The helical face of this cation-binding protein from an unclassified Sphingobium posed a problem of mixed chemistry. Tryptophan, methionine, leucine and alanine lay among arginines and aspartates, so a binder had to cover nonpolar surface while accommodating charges of both signs. All structures and binding outcomes described here came from prediction, and none was measured.

Target sequence: MDMGELRRQHEEISLTARQLSQAVAETCQPSGVGRLRWQLARQLMTHLALEDRLLYPTLSRSADAQTRDLAAALQRDTGALAKRFGAYMTRWSDDRIAREWSAYCADTRLILKALTERIEREDRMLYRPTHSPSTRELPLARPA

Starting 64-residue minibinder: PDVELGYLIIKVYKIIFMAAGGNNEDILSRIFNTAKDDLIKAGVFDEDASDEVLKKKLKKLLLA

The predicted pose of the binder on its target:
Amino acid sequence: MDMGELRRQHEEISLTARQLSQAVAETCQPSGVGRLRWQLARQLMTHLALEDRLLYPTLSRSADAQTRDLAAALQRDTGALAKRFGAYMTRWSDDRIAREWSAYCADTRLILKALTERIEREDRMLYRPTHSPSTRELPLARPA
Amino acid sequence: PDVELGYLIIKVYKIIFMAAGGNNEDILSRIFNTAKDDLIKAGVFDEDASDEVLKKKLKKLLLA
Repeated sequence: MDMGELRRQHEEISLTARQLSQAVAETCQPSGVGRLRWQLARQLMTHLALEDRLLYPTLSRSADAQTRDLAAALQRDTGALAKRFGAYMTRWSDDRIAREWSAYCADTRLILKALTERIEREDRMLYRPTHSPSTRELPLARPA
Repeated sequence: PDVELGYLIIKVYKIIFMAAGGNNEDILSRIFNTAKDDLIKAGVFDEDASDEVLKKKLKKLLLA
């Protein structure tokens, strides 16, 4: 499994997230919202599992300390995102979505924003053309 | 088959299951329906076993 698979999963998740975003832009609940949200859950759960195996171990072995620090921060943020997404899925039964469409749409927009921002951040990291491990440190002088 | 990935997938689904209290049968069924094909592909689930058997296995794995 390589970094190309992670990028393909980002495209897959982004497509499903856009479909769900379009669905929650409607005044009335369209068909398929339940299918879309659980499809997104499946894609995200598989993706987070793969990141734990491939991305974070690889970055944690980088000679560049900033890359290692980024990996640790992303791994902590992944835990928080997964918890928030889990709470979102548990809070919204199909019956509750039907009864509280406007509130569901608002929560969905917030979780999709968080997910999209995470994917964009990871894409920038994965698509960087020449970030090799580097021994060159940026000196940061602390004010006295 | 990629059994290690299958167990990692279960670990992430545990987050949803435990957010629902760790004993919600509706959430267990939804996780099962969502993950079944991925866990068969990974080799964690026997594709010839009944859904009842596989869901019991899933519940055990989520609670482990």

In the starting model, binder helix 1 ran across target Met45 and Ala49, while helix 2 lay against target Trp38 and Arg42. Each variant was compared with the parent sequence, meaning the best design up to that point.

With T34I, the modelled interaction became much stronger, and this variant became the parent sequence. Thr34, in binder helix 2, had rested against target Trp38 and Arg42. Isoleucine kept both contacts, and a backbone hydrogen bond to Arg42 appeared. Its larger hydrocarbon surface probably suited the indole ring and the aliphatic stem of the arginine. Elsewhere, binder Leu5, Leu8 and Ile27 reached target Arg53, Asp52 and Trp38, respectively, while binder Ile16 lost touch with target Gly86.

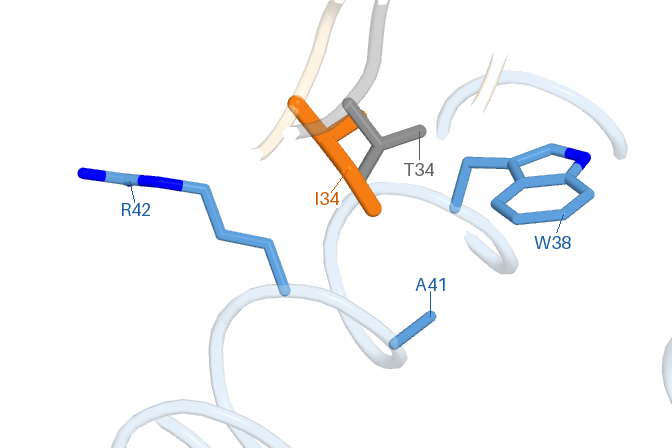
T34I is shown with the old side chain in gray, the new one in orange, and target Trp38, Ala41 and Arg42 in blue. Throughout, dashed lines are the polar contacts of just the one model drawn; the text follows the consensus of the predictions, so the two can differ.

I34E ranked far worse than the new parent sequence. Where isoleucine had covered target Trp38 and Arg42, glutamate left the binder without a reliable placement. A carboxylate may have been too costly to desolvate beside the indole, even with an arginine nearby.

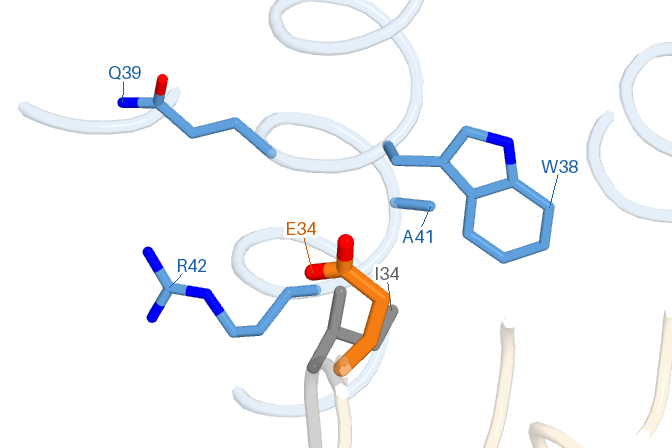
I34E is shown beside target Trp38, Gln39, Ala41 and Arg42.

The D2Q variant was predicted to bind much more weakly. Asp2, in the binder's N-terminal loop, had formed a salt bridge with target Arg53, and with neutral glutamine no dependable complex emerged. This suggested that the charge pair helped anchor the binder despite lying outside its helices.

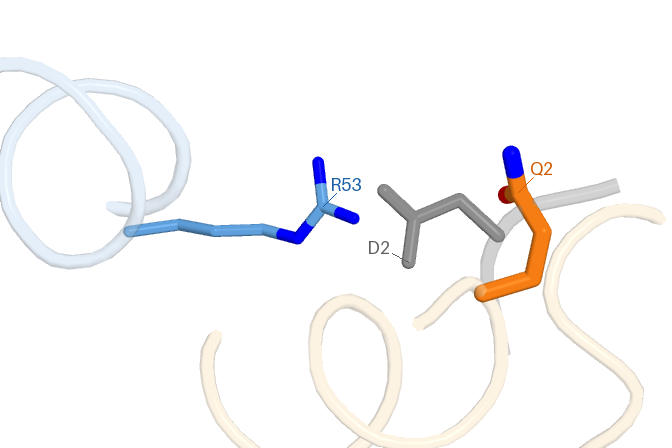
D2Q is shown next to target Arg53.

R30Y, in binder helix 2, weakened the modelled interaction greatly. Arg30 had lain against target Trp38 and paired with target Asp94, although it also sat near the like charge of target Arg37. Tyrosine kept the tryptophan contact but offered Asp94 only a hydrogen bond. Binder Leu5 also lost target Arg53, and binder Leu8 lost target Ala49 and Asp52. The salt bridge was apparently worth more than any relief from repulsion.

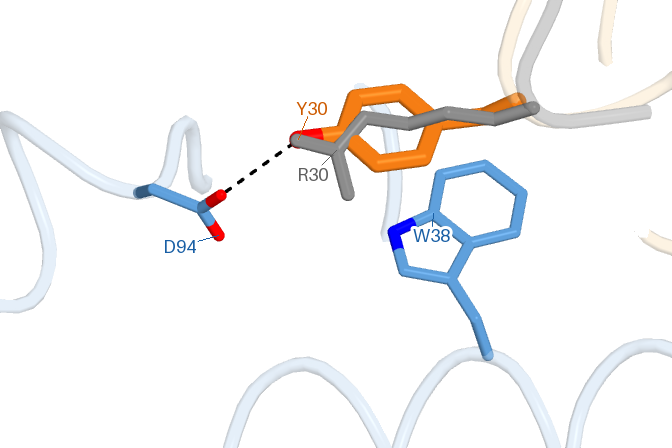
R30Y is shown with target Trp38 and Asp94.

A20S left the ranking about the same and was not retained. Alanine and serine at this position in binder helix 1 both touched target Thr90, and the added hydroxyl found no new partner.

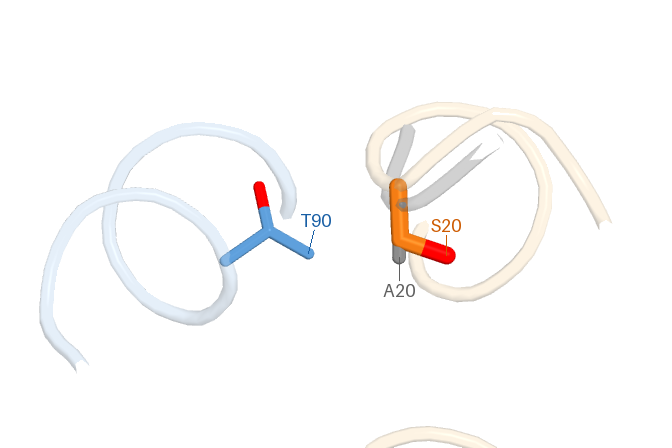
A20S is shown alongside target Thr90.

For I34W, predicted binding was far weaker. The isoleucine contacts with target Trp38 and Arg42 gave way to a complex that could not be modelled with confidence. A rigid, bulky indole may not have fitted between binder helix 2 and the target's own tryptophan.

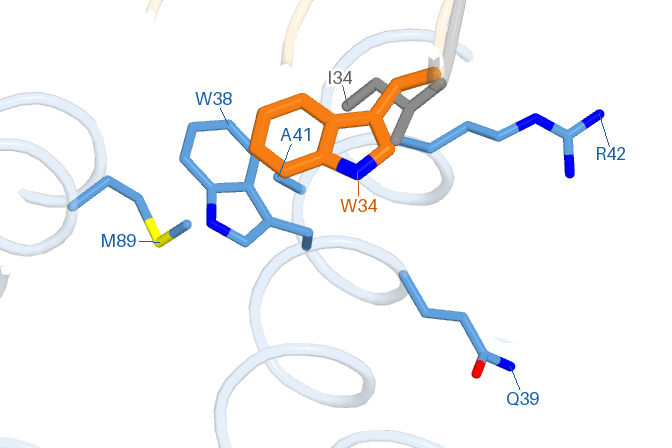
I34W is overlaid on the parent pose among target Trp38, Gln39, Ala41, Arg42 and Met89.

I16E made the modelled interaction much weaker. Ile16, in binder helix 1, had sat against target Met45, whereas the glutamate variant had no well-defined binding mode. The likely cause was the replacement of a hydrophobic contact with a charge in nonpolar surroundings.

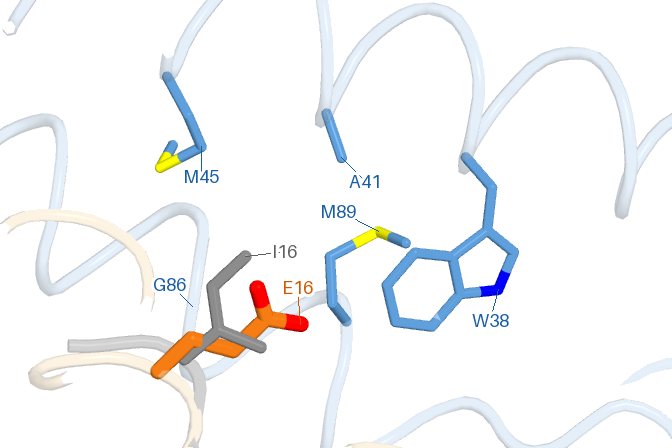
I16E is overlaid on the parent pose with target Trp38, Ala41, Met45, Gly86 and Met89.

The D38W mutation in binder helix 2 ranked far worse. Binder Asp38 had made a salt bridge with target Arg42, and with tryptophan in its place the docking became uncertain. Aromatic rings can stack on arginine, but nothing here suggested that stacking could replace the ion pair.

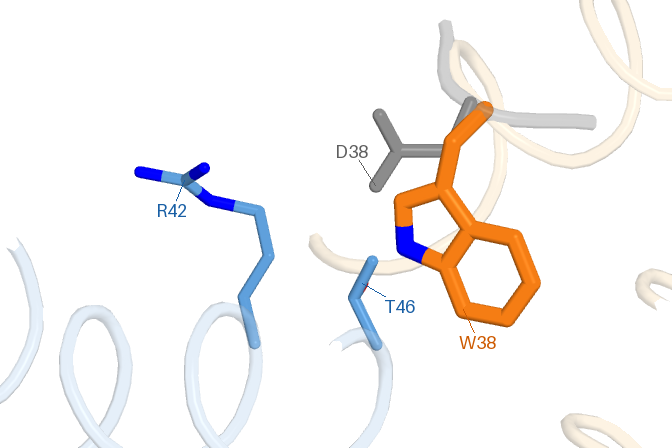
D38W is shown near target Arg42 and Thr46.

L5M was predicted to bind about as tightly as the parent sequence, which kept its leucine. In binder helix 1, Leu5 had touched target Ala49, Leu50 and Arg53, and methionine held the first two. Binder Leu8 lost target Ala49 and Asp52, and binder Ile9 also lost Ala49. The contacts did not explain why these losses cost so little.

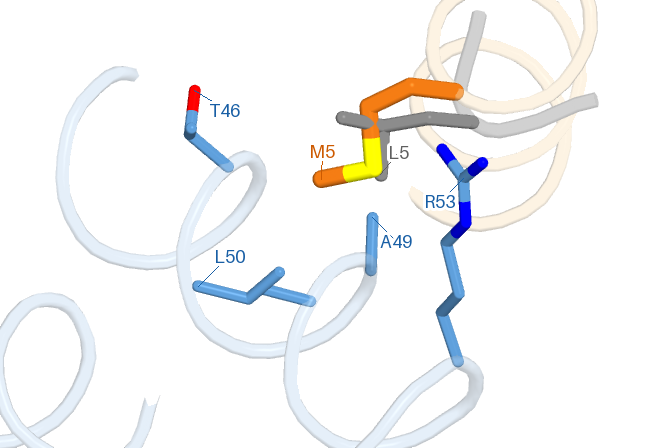
L5M is shown with target Thr46, Ala49, Leu50 and Arg53.

With D38N, the modelled interaction weakened sharply. Asparagine preserved the approximate shape of binder Asp38 but lacked the charge that had paired with target Arg42, and no trustworthy arrangement of the two chains was found. Together with D38W, this pointed to negative charge as the important property at this position.

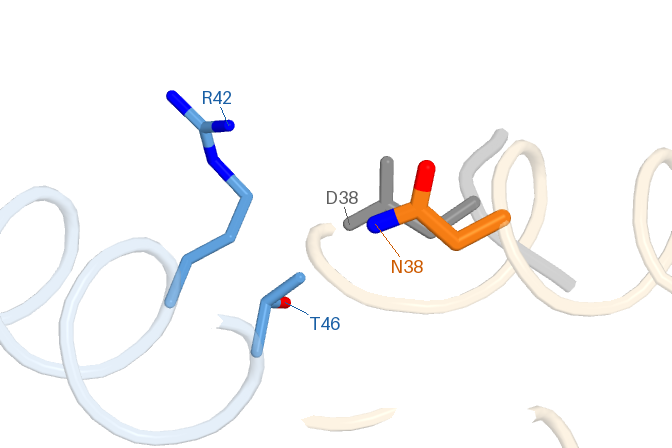
D38N is shown beside target Arg42 and Thr46.

L8K was predicted to bind more tightly and joined T34I in the parent sequence. Leu8, in binder helix 1, had lain against target Ala49, Asp52 and Arg53. Lysine kept these contacts and added a salt bridge to Asp52, which binder Lys11 now paired with as well. The lysine's methylenes probably stood in for leucine while its amine complemented the acid.

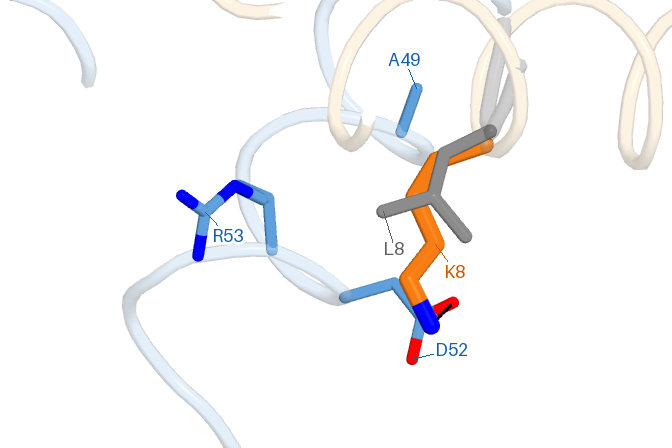
L8K is shown with target Ala49, Asp52 and Arg53.

R30Q ranked worse than this updated parent sequence. Glutamine still touched target Trp38, but the salt bridge from binder Arg30 to target Asp94 was gone. As with tyrosine, contact with the indole seemed insufficient without the positive charge.

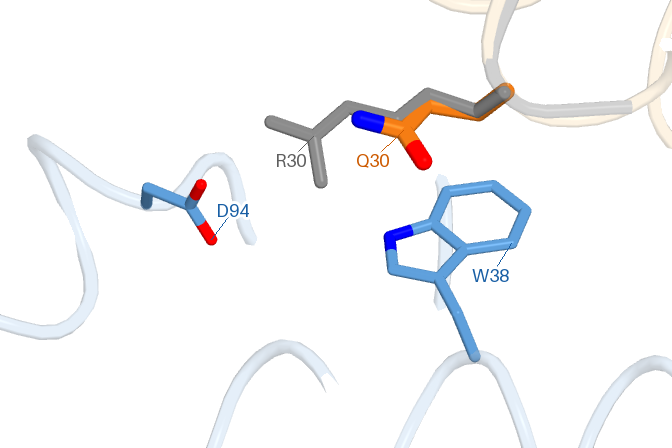
R30Q is shown next to target Trp38 and Asp94.

V12Y strengthened the modelled interaction and was carried forward with T34I and L8K. Val12, in binder helix 1, had contacted target Met45, Leu48 and Ala49. Tyrosine retained these, extended to target Asp52, Thr78 and Ala82, and formed a hydrogen bond with Asp52. The ring plausibly filled space that valine could not reach. Binder Ile9 gained contact with target Thr46, while binder Asp38 lost a hydrogen bond to that threonine and binder Lys8 gave up its salt bridge to Asp52.

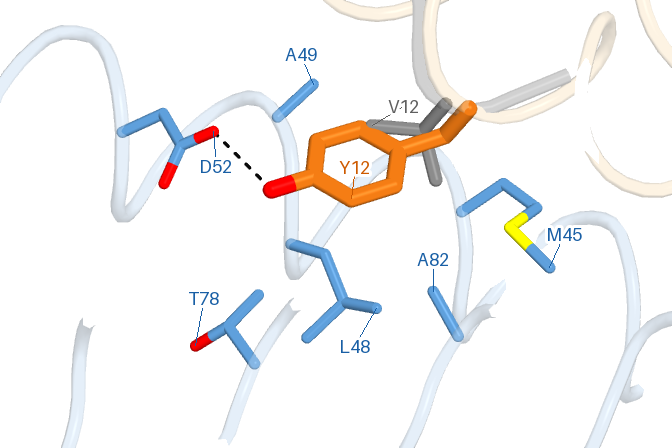
V12Y is shown among target Met45, Leu48, Ala49, Asp52, Thr78 and Ala82.

K8I made little difference to predicted binding and was not adopted. Isoleucine kept the contacts with target Ala49 and Arg53 but no longer touched target Asp52. Because binder Lys8 had already lost its salt bridge when Tyr12 arrived, its charge may have become dispensable.

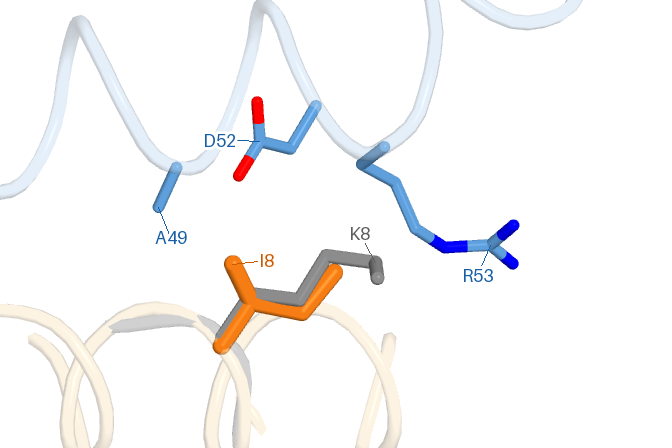
K8I is shown beside target Ala49, Asp52 and Arg53.

The Y13S variant was predicted to bind more weakly. Tyr13, in binder helix 1, had pressed against target Met45, which serine only grazed. Binder Asp2 and Ile34 gained packing with target Arg53 and Met45, respectively, and target Thr46 regained its hydrogen bond with binder Asp38 while losing binder Ile9. These adjustments apparently did not make up for removing the ring from the methionine.

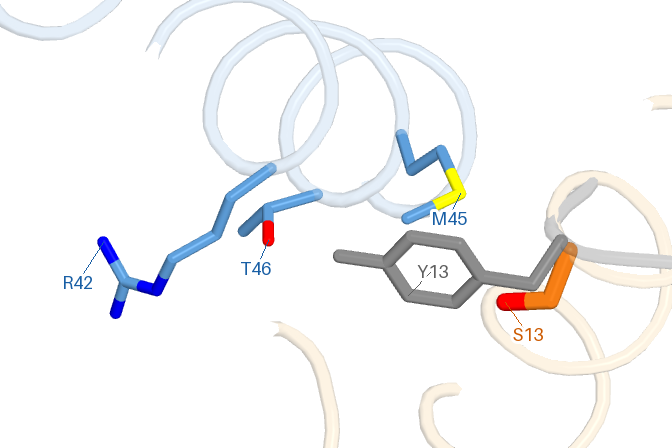
Y13S is shown with target Arg42, Met45 and Thr46.

K8Y ranked about level with the parent sequence, so lysine stayed. Tyrosine met the same target residues, Ala49, Asp52 and Arg53. With binder Tyr12 present, position 8 seemed to accept quite different side chains, provided they offered some nonpolar surface.

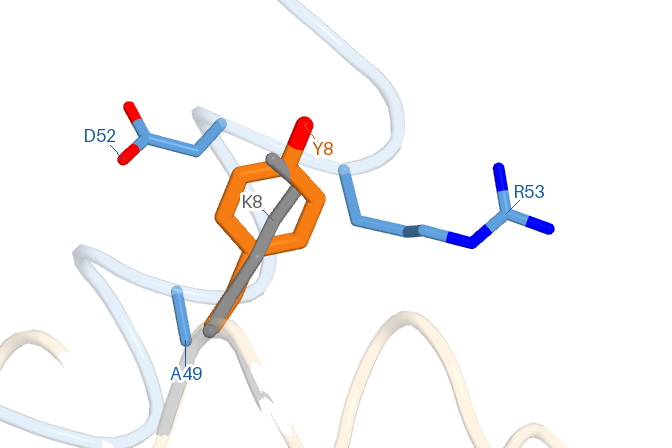
K8Y is shown near target Ala49, Asp52 and Arg53.

After I34R, the modelled interaction was essentially unchanged, and isoleucine was retained. Binder Ile34 had contacted target Trp38, Ala41 and Arg42. Arginine kept Trp38 and Arg42, traded Ala41 for target Gln39, and formed a hydrogen bond to the backbone of target Arg35. Its long, flexible stem may have supplied isoleucine-like packing, which the smaller threonine, acidic glutamate and rigid tryptophan had not provided in earlier sequences.

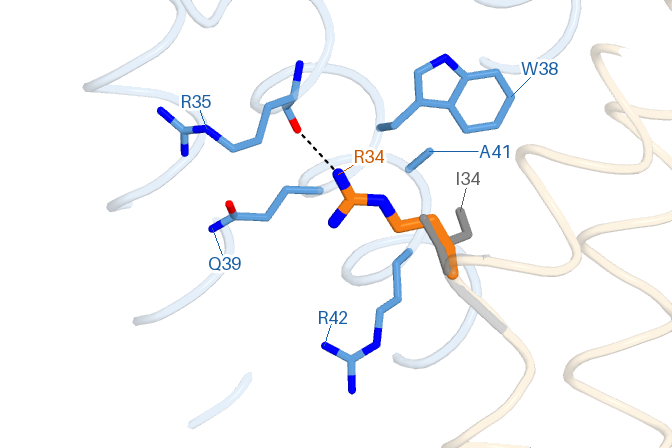
I34R is shown among target Arg35, Trp38, Gln39, Ala41 and Arg42.

The best design overall was L8K+V12Y+T34I, which ranked far better than the starting sequence and had a confidently predicted interface.

Final sequence: PDVELGYKIIKYYKIIFMAAGGNNEDILSRIFNIAKDDLIKAGVFDEDASDEVLKKKLKKLLLA

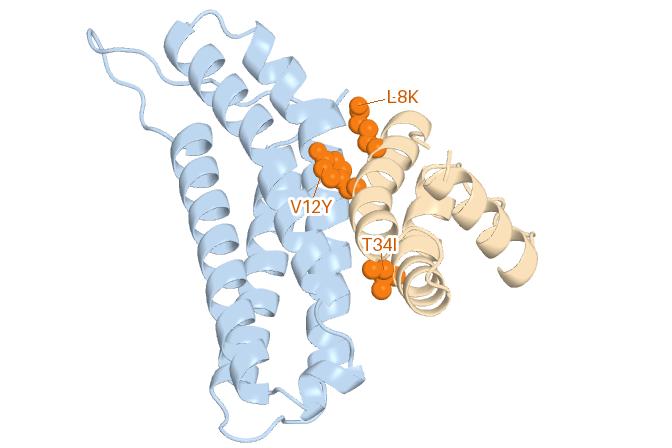
The whole final complex is shown with the target in pale blue, the binder in pale orange, and the side chains of L8K+V12Y+T34I as orange spheres.

Taken together, the predictions favored a binder that covered the target's nonpolar patches and paired with the charges around them. On binder helix 1, Tyr12, Tyr13 and Ile16 surrounded target Met45, with Tyr12 also reaching target Asp52 alongside binder Lys11. On helix 2, position 34 did best with isoleucine or arginine against target Trp38 and Arg42. The preferred charges were aspartate at binder positions 2 and 38, facing target Arg53 and Arg42, and arginine at position 30, facing target Asp94.

The models allowed more latitude elsewhere in the binder, accepting methionine at position 5, serine at 20 and, once Tyr12 was present, isoleucine or tyrosine in place of Lys8. They disfavored neutral replacements for binder Asp2, Arg30 or Asp38, glutamate at position 16 or 34, tryptophan at 34, and shortening Tyr13 to serine.